# Nanobody mutations against a DUF2093 protein

The target is a DUF2093 domain-containing protein from Alphaproteobacteria, possibly a single domain of it. The binder is a 124-residue nanobody, numbered sequentially along its chain rather than by an antibody scheme.

Target sequence: MDNMSKPAIVEYGPGQFKIVSQGSYVLCAVTGQRIALERLKYWSVEHQEAYATLDAVHQRHDKPLNSGD

Starting nanobody: QVQLVESGGGLVQAGDSLRLACAASGITSRITLMGWFRQAPGKEREYIARILSSTGSTYYADSVKGRYTISRDNAKNTAYLQMNSLKPEDTANYYCAASTKKVFIGGADPFDYWGQGTQVTVSS

Predicted complex (target, then binder):
Amino acid sequence: MDNMSKPAIVEYGPGQFKIVSQGSYVLCAVTGQRIALERLKYWSVEHQEAYATLDAVHQRHDKPLNSGD
Amino acid sequence: QVQLVESGGGLVQAGDSLRLACAASGITSRITLMGWFRQAPGKEREYIARILSSTGSTYYADSVKGRYTISRDNAKNTAYLQMNSLKPEDTANYYCAASTKKVFIGGADPFDYWGQGTQVTVSS
């Protein structure tokens, strides 16, 4: 699959993502860390960005799921 | 909690149109995603369409693309599914689903809330 060490271009959807341009990783929008596609777990569909860790998610989106805006 | 109520189902003939509505109530968090599924007797539930509240971006399964249109009235927290050129194969129980998630987890079900379903029957 991944014959080159280069970034992928990905379209993020609810519950799944789609590879638009082949690559081995994406970057965390918060930390800049490389996230291997096989380890990609957290993303925002609205912002089209990925997060390396739950801490990065919380830093980016600092509100509980069931609270008001 | 969020409660979803579907309406607009019924018995129609092949070639007819129907419009389903899904009204959300009990909202304590912003709804970020609304979608439609269907389940025919003896078959697995099929994900057929969804709309994002923020951008209005849509997705359609190939089985309904070009014939179904999802839309949303954000002021009423209501999603609609316009179904045109109906076929007997479209006969199913149609379910609305919604999410209040801001961040999605790969491999996890993106939908938090489910309606009770509304029956659509298309006769030949």

The target's site combines a loop at P14 and G15, a stretch from L40 to E46 with a short strand at Y42 to S44, strand residue Y51, and helical V57 and H61. The nanobody meets it mainly through CDR3, with help from CDR1 and CDR2. All structures here are modeled, and every effect on binding is a prediction drawn from them, not a measurement.

## Trial 1: S57R

Following S57R, the complex is predicted to be less stable than the starting one. Binder S57, in CDR2, makes no steady contact, and with arginine the nanobody has no reliable placement on the target. The contacts do not explain why.

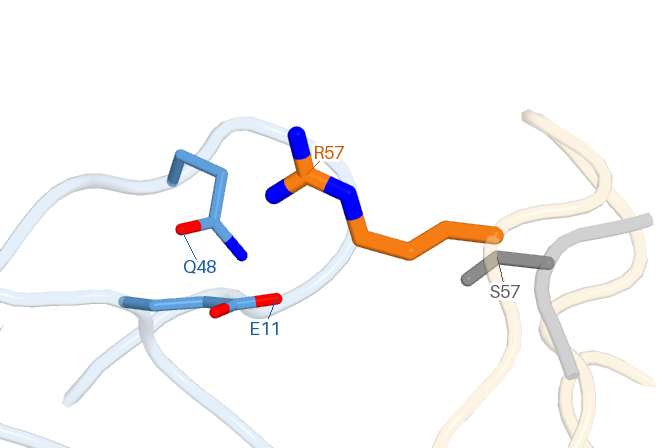
S57R with target E11 and Q48, showing the old side chain in gray, the new one in orange and target residues in blue. Throughout, dashed lines are the polar contacts of just the one model drawn; the discussion ignores those that don't recur across predictions.

## Trial 2: S29T and L33A

Given S29T and L33A, the variant is expected to roughly equal the running best in binding. Of these CDR1 positions, 29 has no steady contact either way, while 33 still packs against target P14. The pose shifts: binder R50 gains a salt bridge and S57 a hydrogen bond to target E11, and binder F111 reaches P14. These additions bring no clear benefit, and the starting design stays.

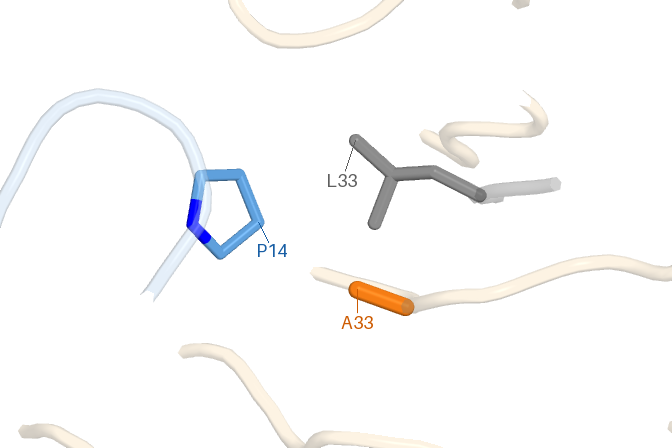
L33A with target P14.

## Trial 3: V103K and F104G

Carrying V103K and F104G, the nanobody is probably a weaker binder than the running best. In CDR3, V103 lies against target Y42, W43, Y51, V57 and H61. F104 covers P14, W43 and V45 and forms a backbone hydrogen bond with W43. The variant has no dependable pose. A charge in a largely nonpolar patch or the missing ring could each be responsible.

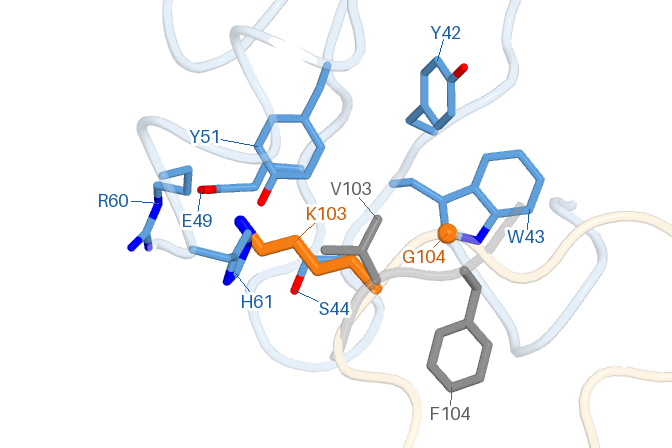
V103K and F104G laid onto the earlier pose, with target residues including Y42, W43, Y51 and H61.

## Trial 4: K102G

With K102G, predicted binding weakens. Binder K102 only grazes target S44, yet the glycine variant cannot be placed with confidence. So little contact hardly accounts for this, though glycine may loosen CDR3 just ahead of its packing residues.

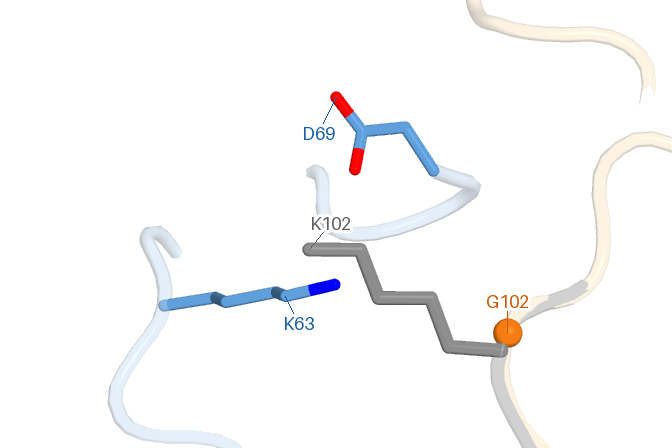
K102G with target K63 and D69.

## Trial 5: F104Y

Following F104Y, the modeled complex is far more stable. Tyrosine keeps the packing against target P14, W43 and V45 and the backbone bond to W43, while binder P110 now touches G15 as well as P14. No new hydrogen bond appears, so the contacts explain little of the gain, but the loop may seat better. This variant becomes the running best.

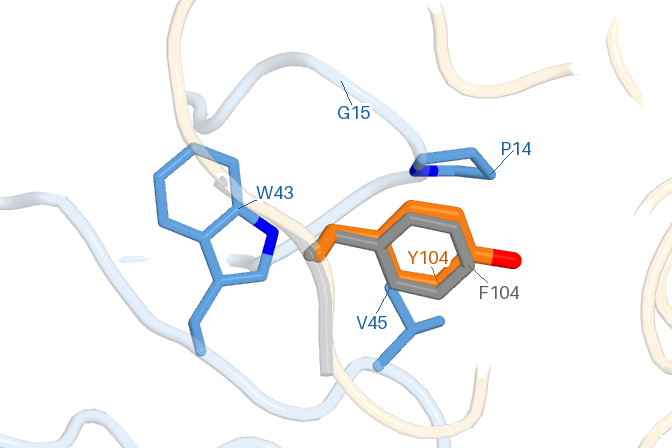
F104Y with target P14, G15, W43 and V45.

## Trial 6: P110T

Given P110T, the variant is expected to fall far short of the running best in binding. The CDR3 proline rests on target P14 and G15, and threonine leaves no trustworthy pose. Proline's ring restricts the backbone, so it may shape the loop as well as supply a nonpolar contact.

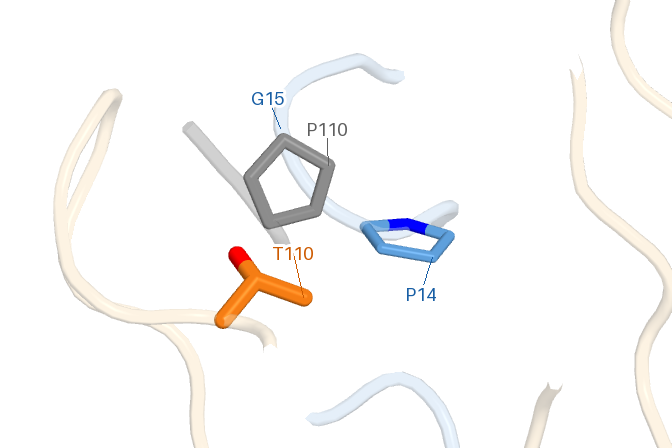
P110T with target P14 and G15.

## Trial 7: I105G

Carrying I105G, the nanobody is predicted to be a much weaker binder than the running best. Binder I105 packs against target K41 and Y42, and without its side chain the pose becomes uncertain. Glycine probably costs both nonpolar surface and stiffness, since β-branched residues such as isoleucine favor an extended backbone.

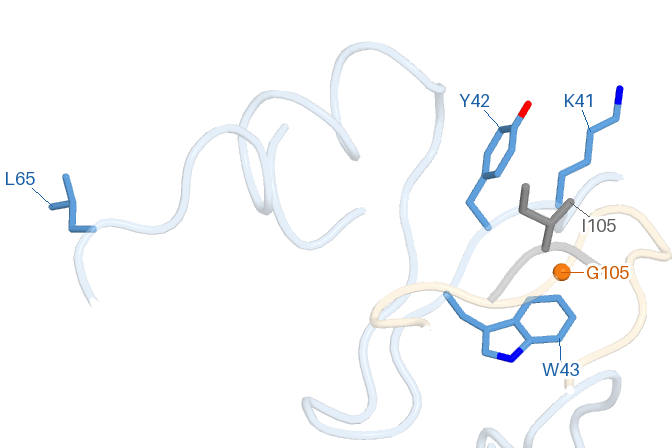
I105G with target K41, Y42, W43 and L65.

## Trial 8: T55S and A108Q

With T55S and A108Q, predicted binding improves. CDR2 position 55 has no steady contact before or after. In CDR3, A108 brushes target G15, while glutamine holds no lasting contact. The contacts do not explain the gain, and neither mutation can be credited alone. Both join Y104 in the running best.

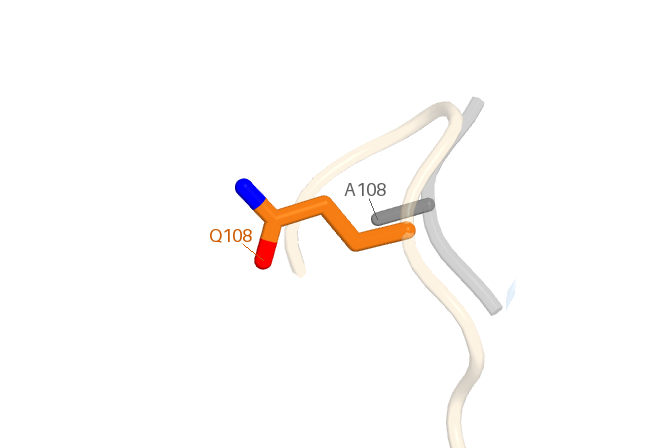
A108Q, with no target residue close enough to be drawn.

## Trial 9: S57R

Following S57R on this newer background, the complex is predicted to be much less stable. As in trial 1, a binder serine without steady contacts gives way to arginine and no convincing pose remains. Target E11 lies nearby, but an opposite charge in the vicinity does not guarantee a useful salt bridge.

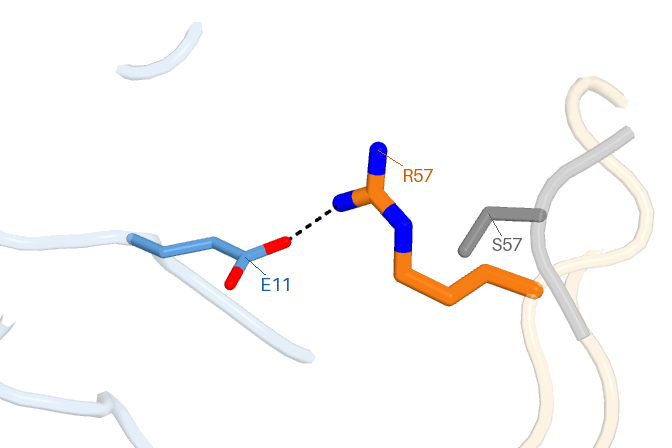
S57R with target E11.

## Trial 10: R30H and Y104F

Given R30H and Y104F, the variant is expected to bind far less well than the running best. In CDR1, R30 forms a salt bridge with target E46, which the shorter, mostly neutral histidine loses. F104 keeps tyrosine's contacts with target P14, W43 and V45. Trial 5 suggests that the reversion is costly in itself, so the lost salt bridge's share is unknown.

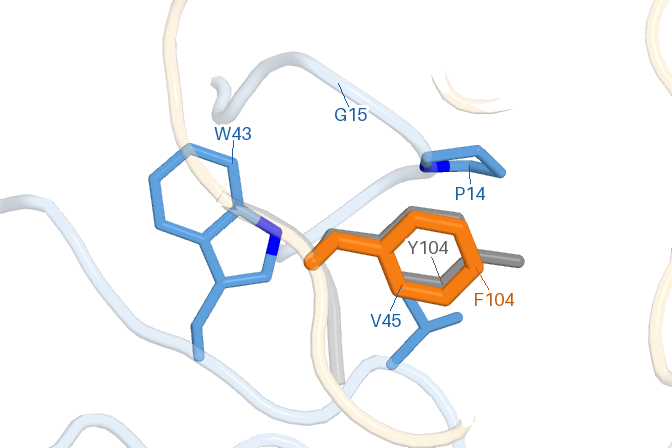
Y104F with target P14, G15, W43 and V45.

## Trial 11: P110V

Carrying P110V, the nanobody is probably a far weaker binder than the running best. Valine still touches target P14 but loses G15, and binder R50 also comes away from P14. With threonine faring badly too, the position seems to need proline's particular shape more than just a nonpolar group.

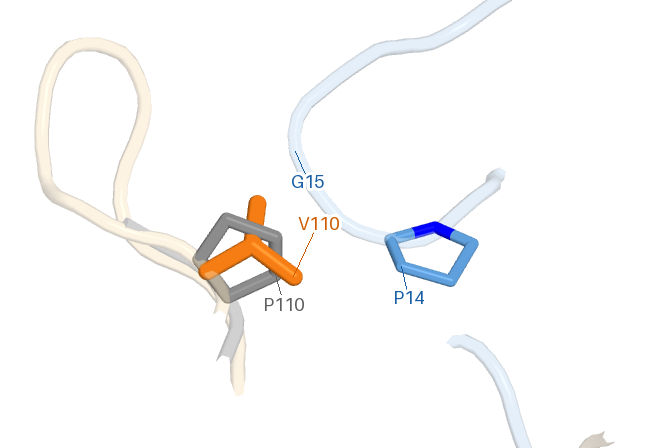
P110V with target P14 and G15.

## Trial 12: K102R and V103P

With K102R and V103P, predicted binding weakens sharply. In the running best, K102 skims target W43, S44, V45 and H61, and V103 packs against Y51, V57 and H61. The variant finds no reliable pose. Proline could distort the backbone next to Y104, but arginine's effect cannot be separated from it.

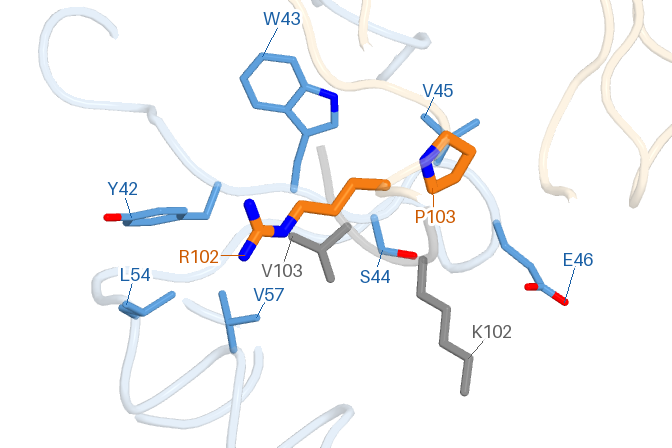
K102R and V103P laid onto the earlier pose, with target Y42 to E46, L54 and V57.

## Trial 13: Y104A

Following Y104A, the modeled complex is far less stable. Alanine could in principle keep the backbone bond to target W43, but a methyl group cannot span P14, W43 and V45, and the pose is no longer dependable. The aromatic ring appears to anchor the nanobody between the target's loop and strand.

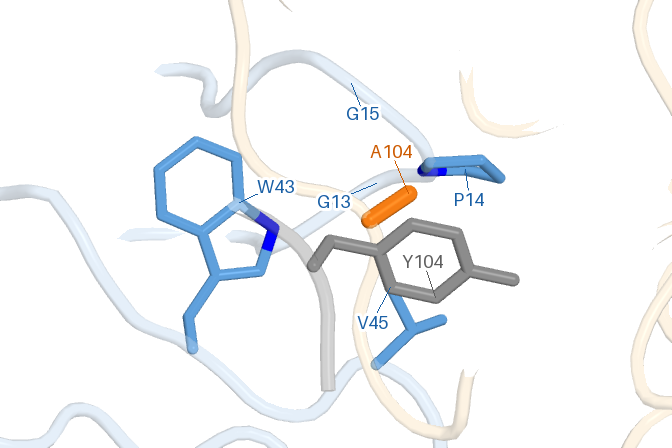
Y104A laid onto the earlier pose, with target G13, P14, G15, W43 and V45.

## Trial 14: I105L and P110L

Given I105L and P110L, the variant is expected to trail the running best by a wide margin in binding. I105 packs against target K41 and Y42, and P110 against P14 and G15, while the double leucine variant has no credible placement. The earlier substitutions suggest that losing proline could suffice, leaving the effect of leucine at 105 unresolved.

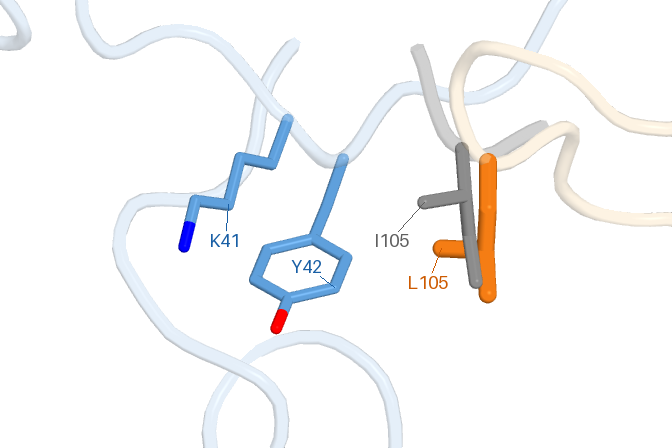
I105L with target K41 and Y42.

## Trial 15: G106A

Carrying G106A, the nanobody is probably a stronger binder than the running best. Binder G106 offers only a backbone hydrogen bond to target K41. Alanine keeps it and adds packing against K41 and W43. The methyl group likely fills a small gap and may also steady CDR3. A106 is carried forward.

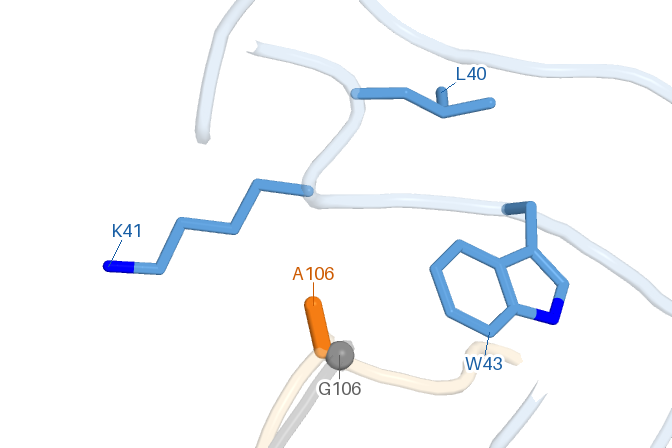
G106A with target L40, K41 and W43.

## Trial 16: V103L

With V103L, predicted binding drops steeply. Leucine keeps valine's contacts with target Y51 and V57 but trades H61 for Y42, and binder A106 stops packing against K41. The longer side chain may nudge the loop out of place even though it is still nonpolar. Valine stays.

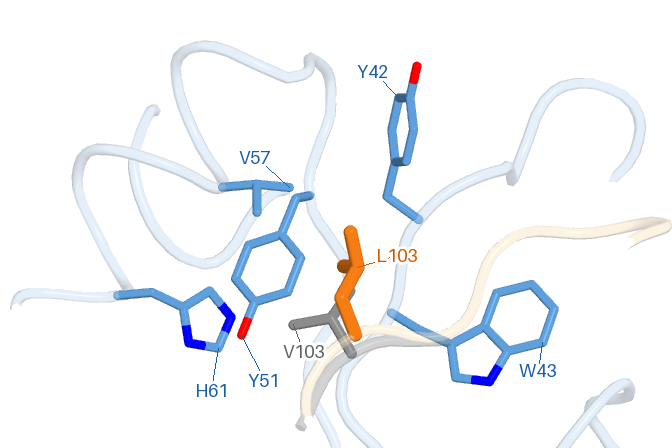
V103L with target Y42, W43, Y51, V57 and H61.

## The final design

The best design overall comes from trial 15 and carries T55S, F104Y, G106A and A108Q. It is predicted to bind far better than the start, with a confidently modeled interface.

Final nanobody: QVQLVESGGGLVQAGDSLRLACAASGITSRITLMGWFRQAPGKEREYIARILSSSGSTYYADSVKGRYTISRDNAKNTAYLQMNSLKPEDTANYYCAASTKKVYIAGQDPFDYWGQGTQVTVSS

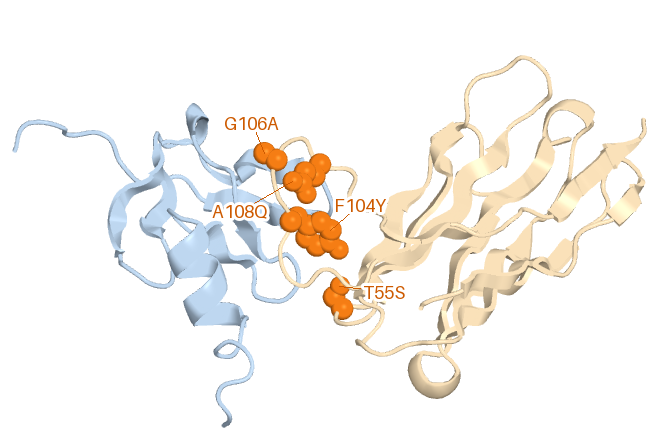
The final complex, with the target in pale blue, the binder in pale orange and side chains that differ from the start as orange spheres.

## What this target wants

The predictions favor a closely fitted CDR3 that forms backbone hydrogen bonds with target K41 and W43. Binder position 104 needs an aromatic ring over target P14, W43 and V45, preferably tyrosine. Compact valine suits 103 against Y51, V57 and H61, isoleucine suits 105 against K41 and Y42, and alanine suits 106 beside K41 and W43. Proline at 110 covers P14 and G15.

Around this core, binder L33, R50 and L52 also contact target P14, with L52 reaching V45, while S54 touches E46 and R30 forms a salt bridge to it. These are less well tested. S55 and Q108 are favored only as a pair.

The predictions argue against glycine at binder positions 102 or 105, removing the ring at 104, lengthening 103 to leucine, replacing P110, and arginine at 57. Extra contacts alone are a poor guide, and the fit of CDR3 appears to matter more.